# Varying an antibody Fv against a bacterial DUF4258 domain-containing protein

Our target was a bacterial DUF4258 domain-containing protein: MKRIYYTPHLELRLELREIPYNLPKNIYQTSKERYFDTETRKLIAVKLVKYKNKIRELTIIYEETEKEIKLITIHPLKIYQKISRIKSGRWQKL

The starting Fv, numbered sequentially along each chain, was: VH: QVQLVQSGAEVKKPGSSVKVSCKASGGTNNNFFIHWVRQAPGQGLEWMGIIFIPSGEAYYNQRFKGRVTITADESTSTAYMELSSLRSEDTAVYYCARWDDDNPDIHAIDVWGQGTLVTVSS VL: DIVMTQTPLSLSVTPGQPASISCRSSQSVIAYNGIDRLHWYLQKPGQSPQLLIYEVSNRFSGVPDRFSGSGSGTDFTLKISRVEAEDVGVYYCMQGFRVKPTFGQGTKLEIK

In silico complex, binder last:
Amino acid sequence: MKRIYYTPHLELRLELREIPYNLPKNIYQTSKERYFDTETRKLIAVKLVKYKNKIRELTIIYEETEKEIKLITIHPLKIYQKISRIKSGRWQKL
Amino acid sequence: QVQLVQSGAEVKKPGSSVKVSCKASGGTNNNFFIHWVRQAPGQGLEWMGIIFIPSGEAYYNQRFKGRVTITADESTSTAYMELSSLRSEDTAVYYCARWDDDNPDIHAIDVWGQGTLVTVSS
Amino acid sequence: DIVMTQTPLSLSVTPGQPASISCRSSQSVIAYNGIDRLHWYLQKPGQSPQLLIYEVSNRFSGVPDRFSGSGSGTDFTLKISRVEAEDVGVYYCMQGFRVKPTFGQGTKLEIK
Repeated sequence: MKRIYYTPHLELRLELREIPYNLPKNIYQTSKERYFDTETRKLIAVKLVKYKNKIRELTIIYEETEKEIKLITIHPLKIYQKISRIKSGRWQKL
Repeated sequence: QVQLVQSGAEVKKPGSSVKVSCKASGGTNNNFFIHWVRQAPGQGLEWMGIIFIPSGEAYYNQRFKGRVTITADESTSTAYMELSSLRSEDTAVYYCARWDDDNPDIHAIDVWGQGTLVTVSS
Repeated sequence: DIVMTQTPLSLSVTPGQPASISCRSSQSVIAYNGIDRLHWYLQKPGQSPQLLIYEVSNRFSGVPDRFSGSGSGTDFTLKISRVEAEDVGVYYCMQGFRVKPTFGQGTKLEIK
């Protein structure tokens, strides 16, 4: 299994937005819904999670190399955004 | 190798402001943070704030909130720290220091500038 | 803030003898990957700080193997197996776990 690491930028975002520190890793490891973003050329993992007492879809943006999985950022995903990106072909299902 | 080169020493009067620059060279991209850390004579290291070069997003030590402004110019790979309302207690060497956003092997400040002495005297 | 406490604050060591510096954090500095974000820096006289040991025990490039780091949780140690004249300076531990890093007070190492 490749090494998973957080960029410093992701860590800053987690602290400033009060996102649980282990949540990005957990989403990456357990997500069954993945895409390739043709515009940014980054990988995407999506999962429904409990966040601030609500069920929300969160998106992890990541890269993969031979040695590692780099988790870059995390943000909420609205269903209309997901549908739009899939329909336009920007997000390609993996 | 990445190097951080800071602007030269400054002598300032109380109540004035100082702006110190920190130029990164020798790297291939700007995906890094710059920390600002100061050291009063004979004293330890005191963190002032941080900026992410690509976005210009800055975060400050609350002790300096209201007096320090950290900015960046991504096109020149340069960070700036401005400290206003200077007091004699602000006499220190001011360092910039890099935290690489792209290095999976080193999650630490790895490169320091040479330091900029700011002397505040009447 | 996470407070980093170094002991001793000053060391005077005969060349060739070992030295040991302790660093304690006021809370855990363990990151998502189980690795403590505890680093050691050396500031030689008249110079900027330089990275010596990162993530507890990893020597930075060019650092001699007489330097070693250990510890976990809140208690960390830097050891120098045989002190040399070039090792003179002030040693700082730093936690890199939070966005706001904090440094220990420094330990000044001198040659007897």

Every structure and binding effect here was predicted by computation, and none was measured.

## 1. VH W99->E, VH H107->N, VL Y32->V

Together, VH W99->E, VH H107->N and VL Y32->V were a predicted loss for binding. The original rings had rested against target Y5, Y6, P8 and Y21. Removing them may have cost packing, but the candidate could not be placed reliably. The start remained the incumbent, our best design so far.

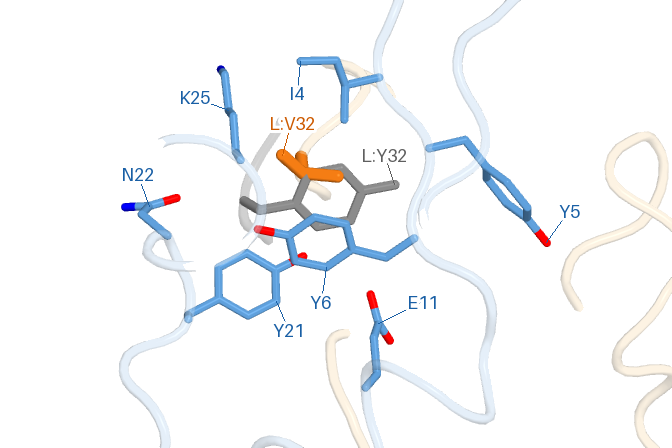
VL Y32->V near target Y5, Y6 and Y21, with the old side chain gray, the new one orange and the target's residues blue. These views use one predicted model apiece and draw its polar contacts as dashes; the text follows the consensus of the predictions, so the two can differ.

## 2. VH F52->Y, VL Y32->V, VL N33->D

For VH F52->Y, VL Y32->V and VL N33->D, predicted binding increased. VL N33 had lacked a steady partner, whereas the aspartate paired with target R3 and touched Y5. VL V32 traded a hydrogen bond to target Y6 for backbone bonds to Y21 and K25, while VH Y52 stayed against target H9.

Elsewhere, VL R98 gained a salt bridge to target E15, and VH D105 lost its bridge to target R3. The new pairings plausibly helped, and all three changes entered the incumbent.

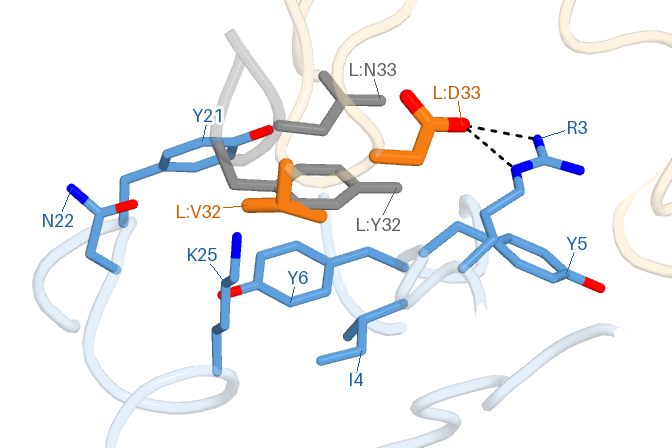
VL Y32->V and N33->D beside target R3, Y5, Y21 and K25.

## 3. VH H107->E, VL A31->F, VL R98->A

The VH H107->E, VL A31->F and VL R98->A candidate showed far poorer predicted binding. No dependable complex emerged. Alanine could not keep VL R98's salt bridge to target E15, and phenylalanine may have crowded target Y21, which VL A31 had only grazed.

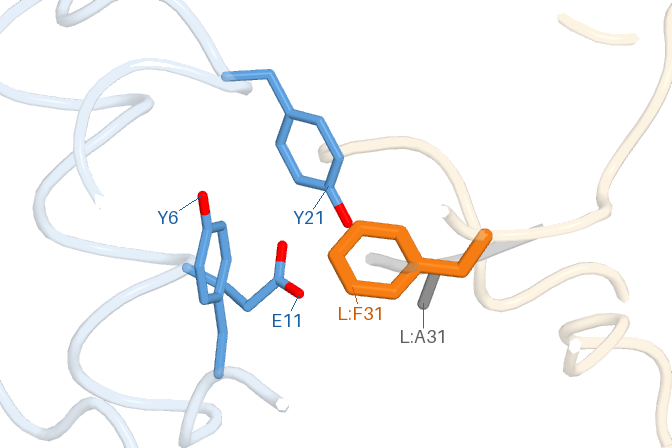
VL A31->F near target Y6, E11 and Y21, overlaid on the earlier pose.

## 4. VH W99->F, VL F97->I

With VH W99->F and VL F97->I, modelled binding to the target was greatly reduced. The old rings had lain against target P8 and Y21, respectively. Smaller side chains perhaps covered them less well, though the structure was too uncertain to tell.

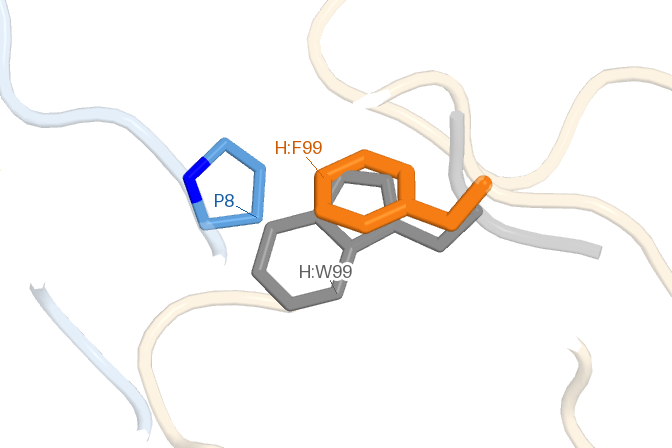
VH W99->F beside target P8.

## 5. VH D100->S, VL D33->L

VH D100->S with VL D33->L was a large predicted loss. VH D100 had only brushed target P8, but VL D33 had paired with target R3, as leucine cannot. Without a trustworthy pose, that explanation remained an inference.

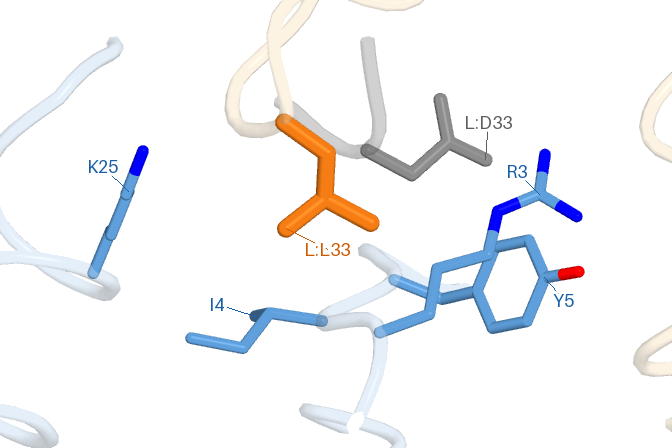
VL D33->L near target R3 and Y5.

## 6. VL D33->G, VL F97->Y, VL R98->G

For VL D33->G, F97->Y and R98->G, computed binding fell sharply. The glycines removed the charges facing target R3 and E15 and may have loosened the loops, while tyrosine added a hydroxyl to the ring that had met target Y21. The binder's position was unresolved.

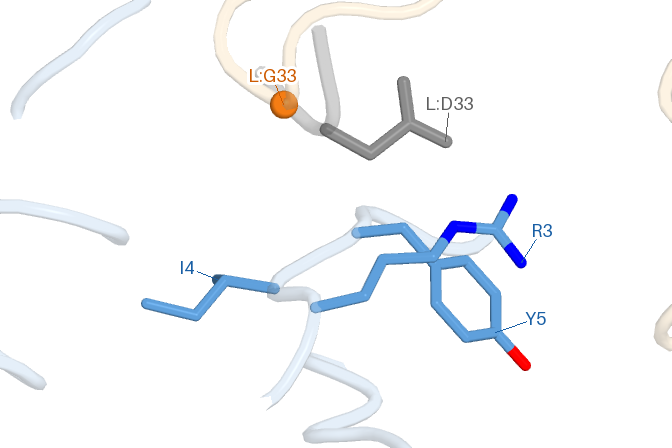
VL D33->G near target R3, I4 and Y5, overlaid on the earlier pose.

## 7. VH E57->W, VL V32->N, VL D33->K

The VH E57->W, VL V32->N and VL D33->K candidate was predicted to bind far more poorly. It found no convincing placement. Lysine may have repelled target R3, and polar asparagine probably suited the target's tyrosines less than valine had. Tryptophan added bulk where VH E57 had met target L16.

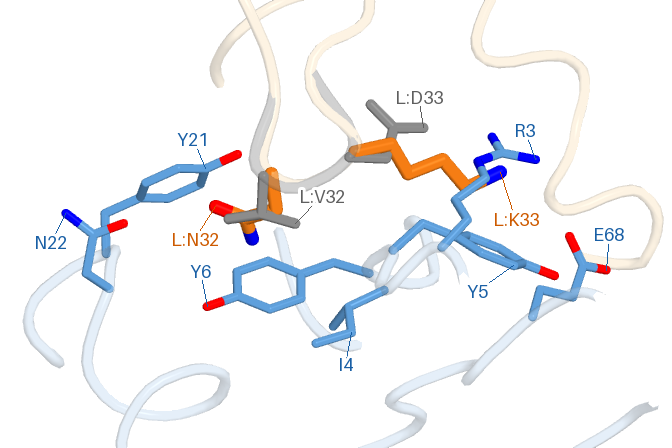
VL V32->N and D33->K near target R3, Y5 and Y21, overlaid on the earlier pose.

## 8. VH F33->S, VH E57->S, VL R37->H

Combining VH F33->S, VH E57->S and VL R37->H greatly reduced predicted binding. The serines presumably gave up packing against target P8, H9, L12 and L16, while VL R37 had no steady contact to lose. The new geometry was uncertain, and candidate 2 remained the incumbent.

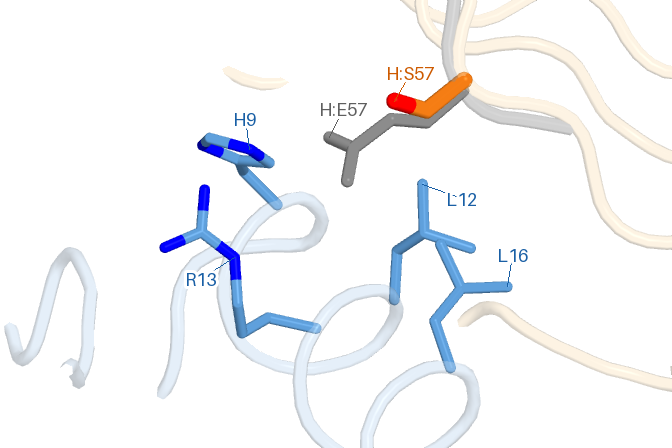
VH E57->S near target R13 and L16, overlaid on the earlier pose.

## 9. VH F33->V, VH Y52->H, VH W99->Y

VH F33->V, Y52->H and W99->Y were a large predicted gain for binding. Valine kept phenylalanine's contact with target P8 but let go of H9 and L12. Histidine stayed against target H9, and tyrosine held target P8 while adding a hydrogen bond to Y5.

Salt bridges also appeared from VH E57 to target R13 and from VL E55 to target R3, although some packing against target Y5 disappeared. Perhaps the smaller side chains together let the target helix settle better. This became the incumbent.

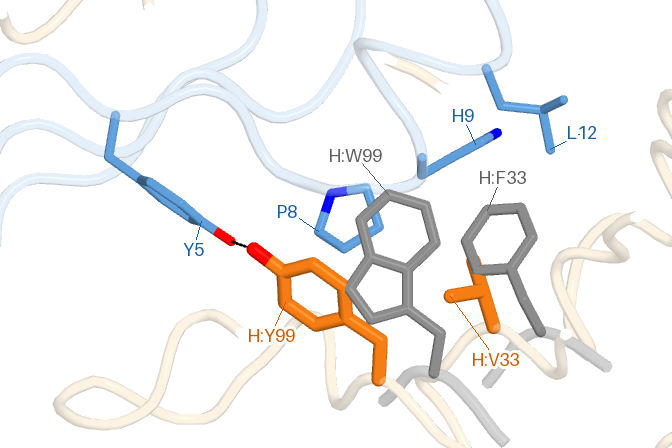
VH F33->V and W99->Y around target Y5, P8, H9 and L12.

## 10. VH D105->Q, VH H107->L

For VH D105->Q and H107->L, predicted binding was essentially unchanged. Glutamine lost a salt bridge to target K67, and leucine lost a hydrogen bond to target E68 while staying against Y5. Renewed packing on target Y5 from other residues may have compensated. The incumbent stayed.

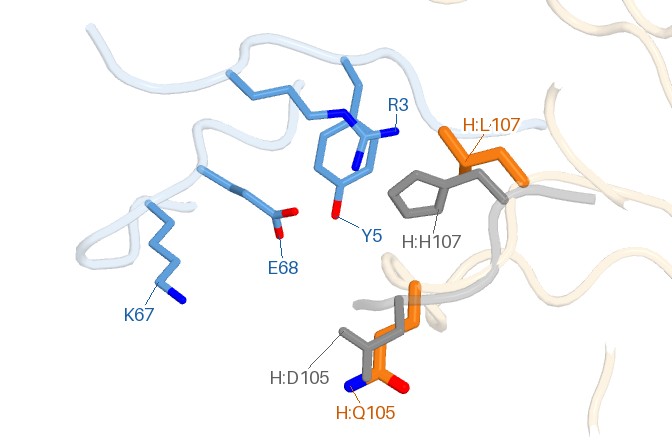
VH H107->L and D105->Q near target Y5, K67 and E68.

## 11. VH H107->Y, VL D33->Y, VL F97->L

The VH H107->Y, VL D33->Y and VL F97->L candidate showed much poorer modelled binding. VH Y107 preserved histidine's contacts with target Y5 and E68, so the light chain seemed the likelier cause. VL Y33 touched target R3 without a salt bridge, and VL L97 only skimmed target Y21.

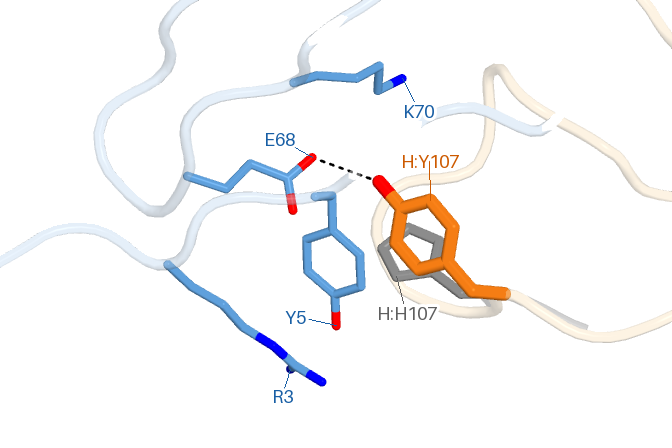
VH H107->Y near target Y5 and E68.

## 12. VH V33->L, VH D101->N

With VH V33->L and D101->N, predicted binding to the target improved. The longer leucine reached target L12 as well as P8, plausibly filling a hydrophobic gap. Asparagine lost aspartate's packing against target P8 but kept its hydrogen bond to the H9 backbone.

VH H52 also gained a hydrogen bond to target H9, while VH Y99 lost its bond to target Y5. Both changes were carried into the new incumbent.

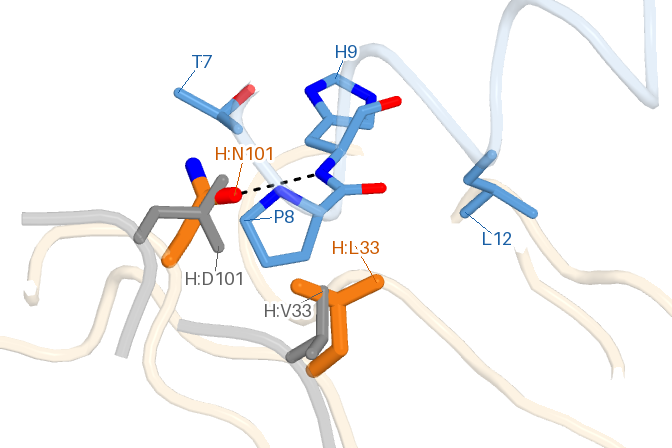
VH D101->N and V33->L beside target P8, H9 and L12.

## 13. VH D100->R, VL F97->I, VL R98->Y

VH D100->R, VL F97->I and VL R98->Y were a heavy predicted loss. VL Y98 stayed against target Y21 but forfeited the salt bridge to E15, and VL I97 scarcely reached target Y21. Those losses probably mattered, as may VH D102's broken pairing with target K70.

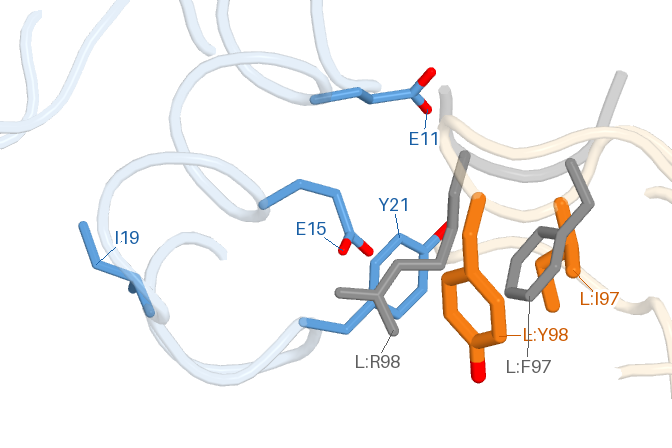
VL R98->Y and F97->I near target E11, E15 and Y21.

## 14. VH N101->F, VL F97->V, VL R98->K

For VH N101->F, VL F97->V and VL R98->K, expected binding dropped steeply. No clear pose emerged, even with the positive charge preserved. Phenylalanine's side chain could not hydrogen-bond to the target H9 backbone, and valine was probably too short for target Y21.

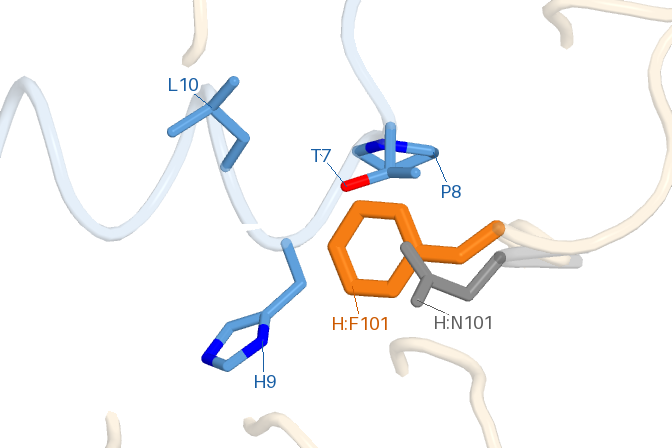
VH N101->F near target P8 and H9, overlaid on the earlier pose.

## 15. VH I50->Y, VH H107->Q

The VH I50->Y and H107->Q candidate showed far poorer computed binding. Isoleucine had lightly touched target L12, and histidine had leaned on target Y5. With no reliable new structure, those contacts did not explain so large a drop.

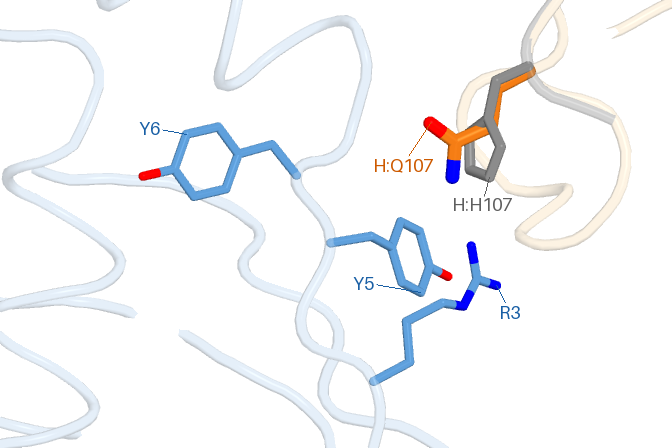
VH H107->Q near target R3, Y5 and Y6, overlaid on the earlier pose.

## 16. VH A58->M, VH Y99->W, VL R98->I

Combining VH A58->M, VH Y99->W and VL R98->I reduced predicted binding. Both VH positions kept their contacts. VL I98 lay against target P8, E11 and L12, which apparently did not make up for arginine's salt bridge to target E15 and packing against Y21.

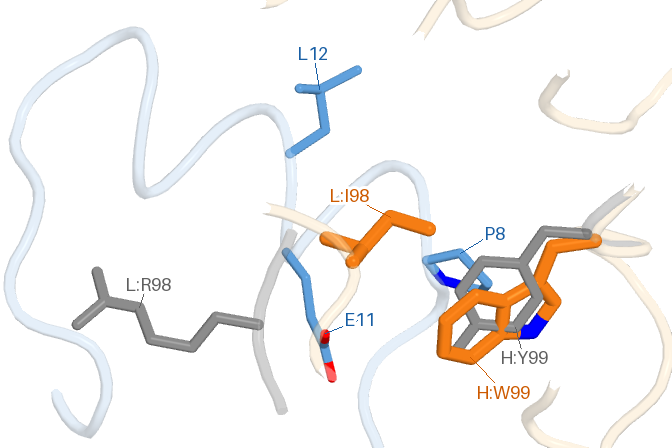
VL R98->I and VH Y99->W near target P8, E11 and L12, with the old binder overlaid on the new pose.

## 17. VH D100->F, VL A31->I, VL D33->Y

VH D100->F, VL A31->I and VL D33->Y were a large loss for predicted binding. The first two positions stayed marginal despite their added bulk. VL Y33 met target I4 and Y5 but gave up the R3 salt bridge, a likely cost, and VL V32 lost its backbone bond to target Y21.

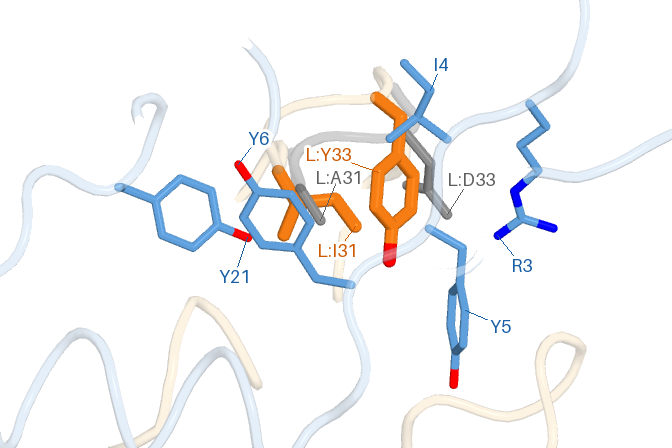
VL D33->Y and A31->I near target R3, I4, Y5 and Y21.

## 18. VH Y99->R, VL D33->S, VL F97->L

For VH Y99->R, VL D33->S and VL F97->L, predicted binding decreased. VH R99 kept target P8 and added a salt bridge to E11, while VL S33 bonded backbone to backbone with target I4. These gains seemingly fell short of replacing the salt bridge to target R3 and the ring against Y21.

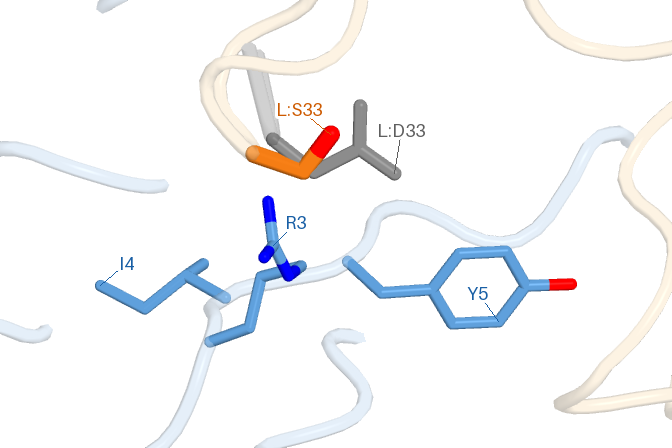
VL D33->S beside target R3, I4 and Y5.

## What this target wanted from a binder

Candidate 12 was the best overall, with far better predicted binding than the start. It carried VH F33->L, F52->H, W99->Y and D101->N, plus VL Y32->V and N33->D.

Its sequence was: VH: QVQLVQSGAEVKKPGSSVKVSCKASGGTNNNFLIHWVRQAPGQGLEWMGIIHIPSGEAYYNQRFKGRVTITADESTSTAYMELSSLRSEDTAVYYCARYDNDNPDIHAIDVWGQGTLVTVSS VL: DIVMTQTPLSLSVTPGQPASISCRSSQSVIAVDGIDRLHWYLQKPGQSPQLLIYEVSNRFSGVPDRFSGSGSGTDFTLKISRVEAEDVGVYYCMQGFRVKPTFGQGTKLEIK

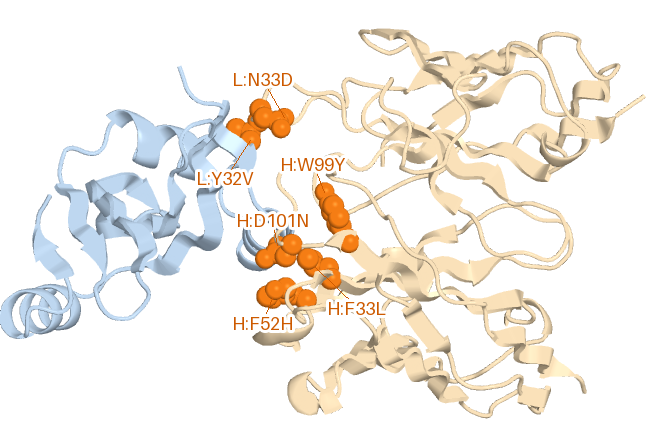
The whole final complex, with the target pale blue, the binder pale orange and side chains that differ from the start as orange spheres.

So what did the predictions favor? Changes always came in groups, so each preference is an inference.

In VH, they favored moderate bulk along the target helix: aliphatic VH L33 against target P8 and L12, aromatic VH Y99 against target P8, and hydrogen-bonding VH H52 and N101 at target H9. VH Y59 covered target L12 and L16. Acidic VH E57 paired with target R13 and R17, as VH D102 did with target K70.

In VL, they favored compact V32 among the target's tyrosines, acidic D33 facing target R3, phenylalanine at VL 97 against target Y21, and arginine at VL 98 facing target E15.

They argued against trading those last three residues for other packing, since every candidate that replaced VL D33, F97 or R98 was predicted to bind worse. Nor did they reward candidates that added bulk at marginal positions such as VL A31 and VH D100.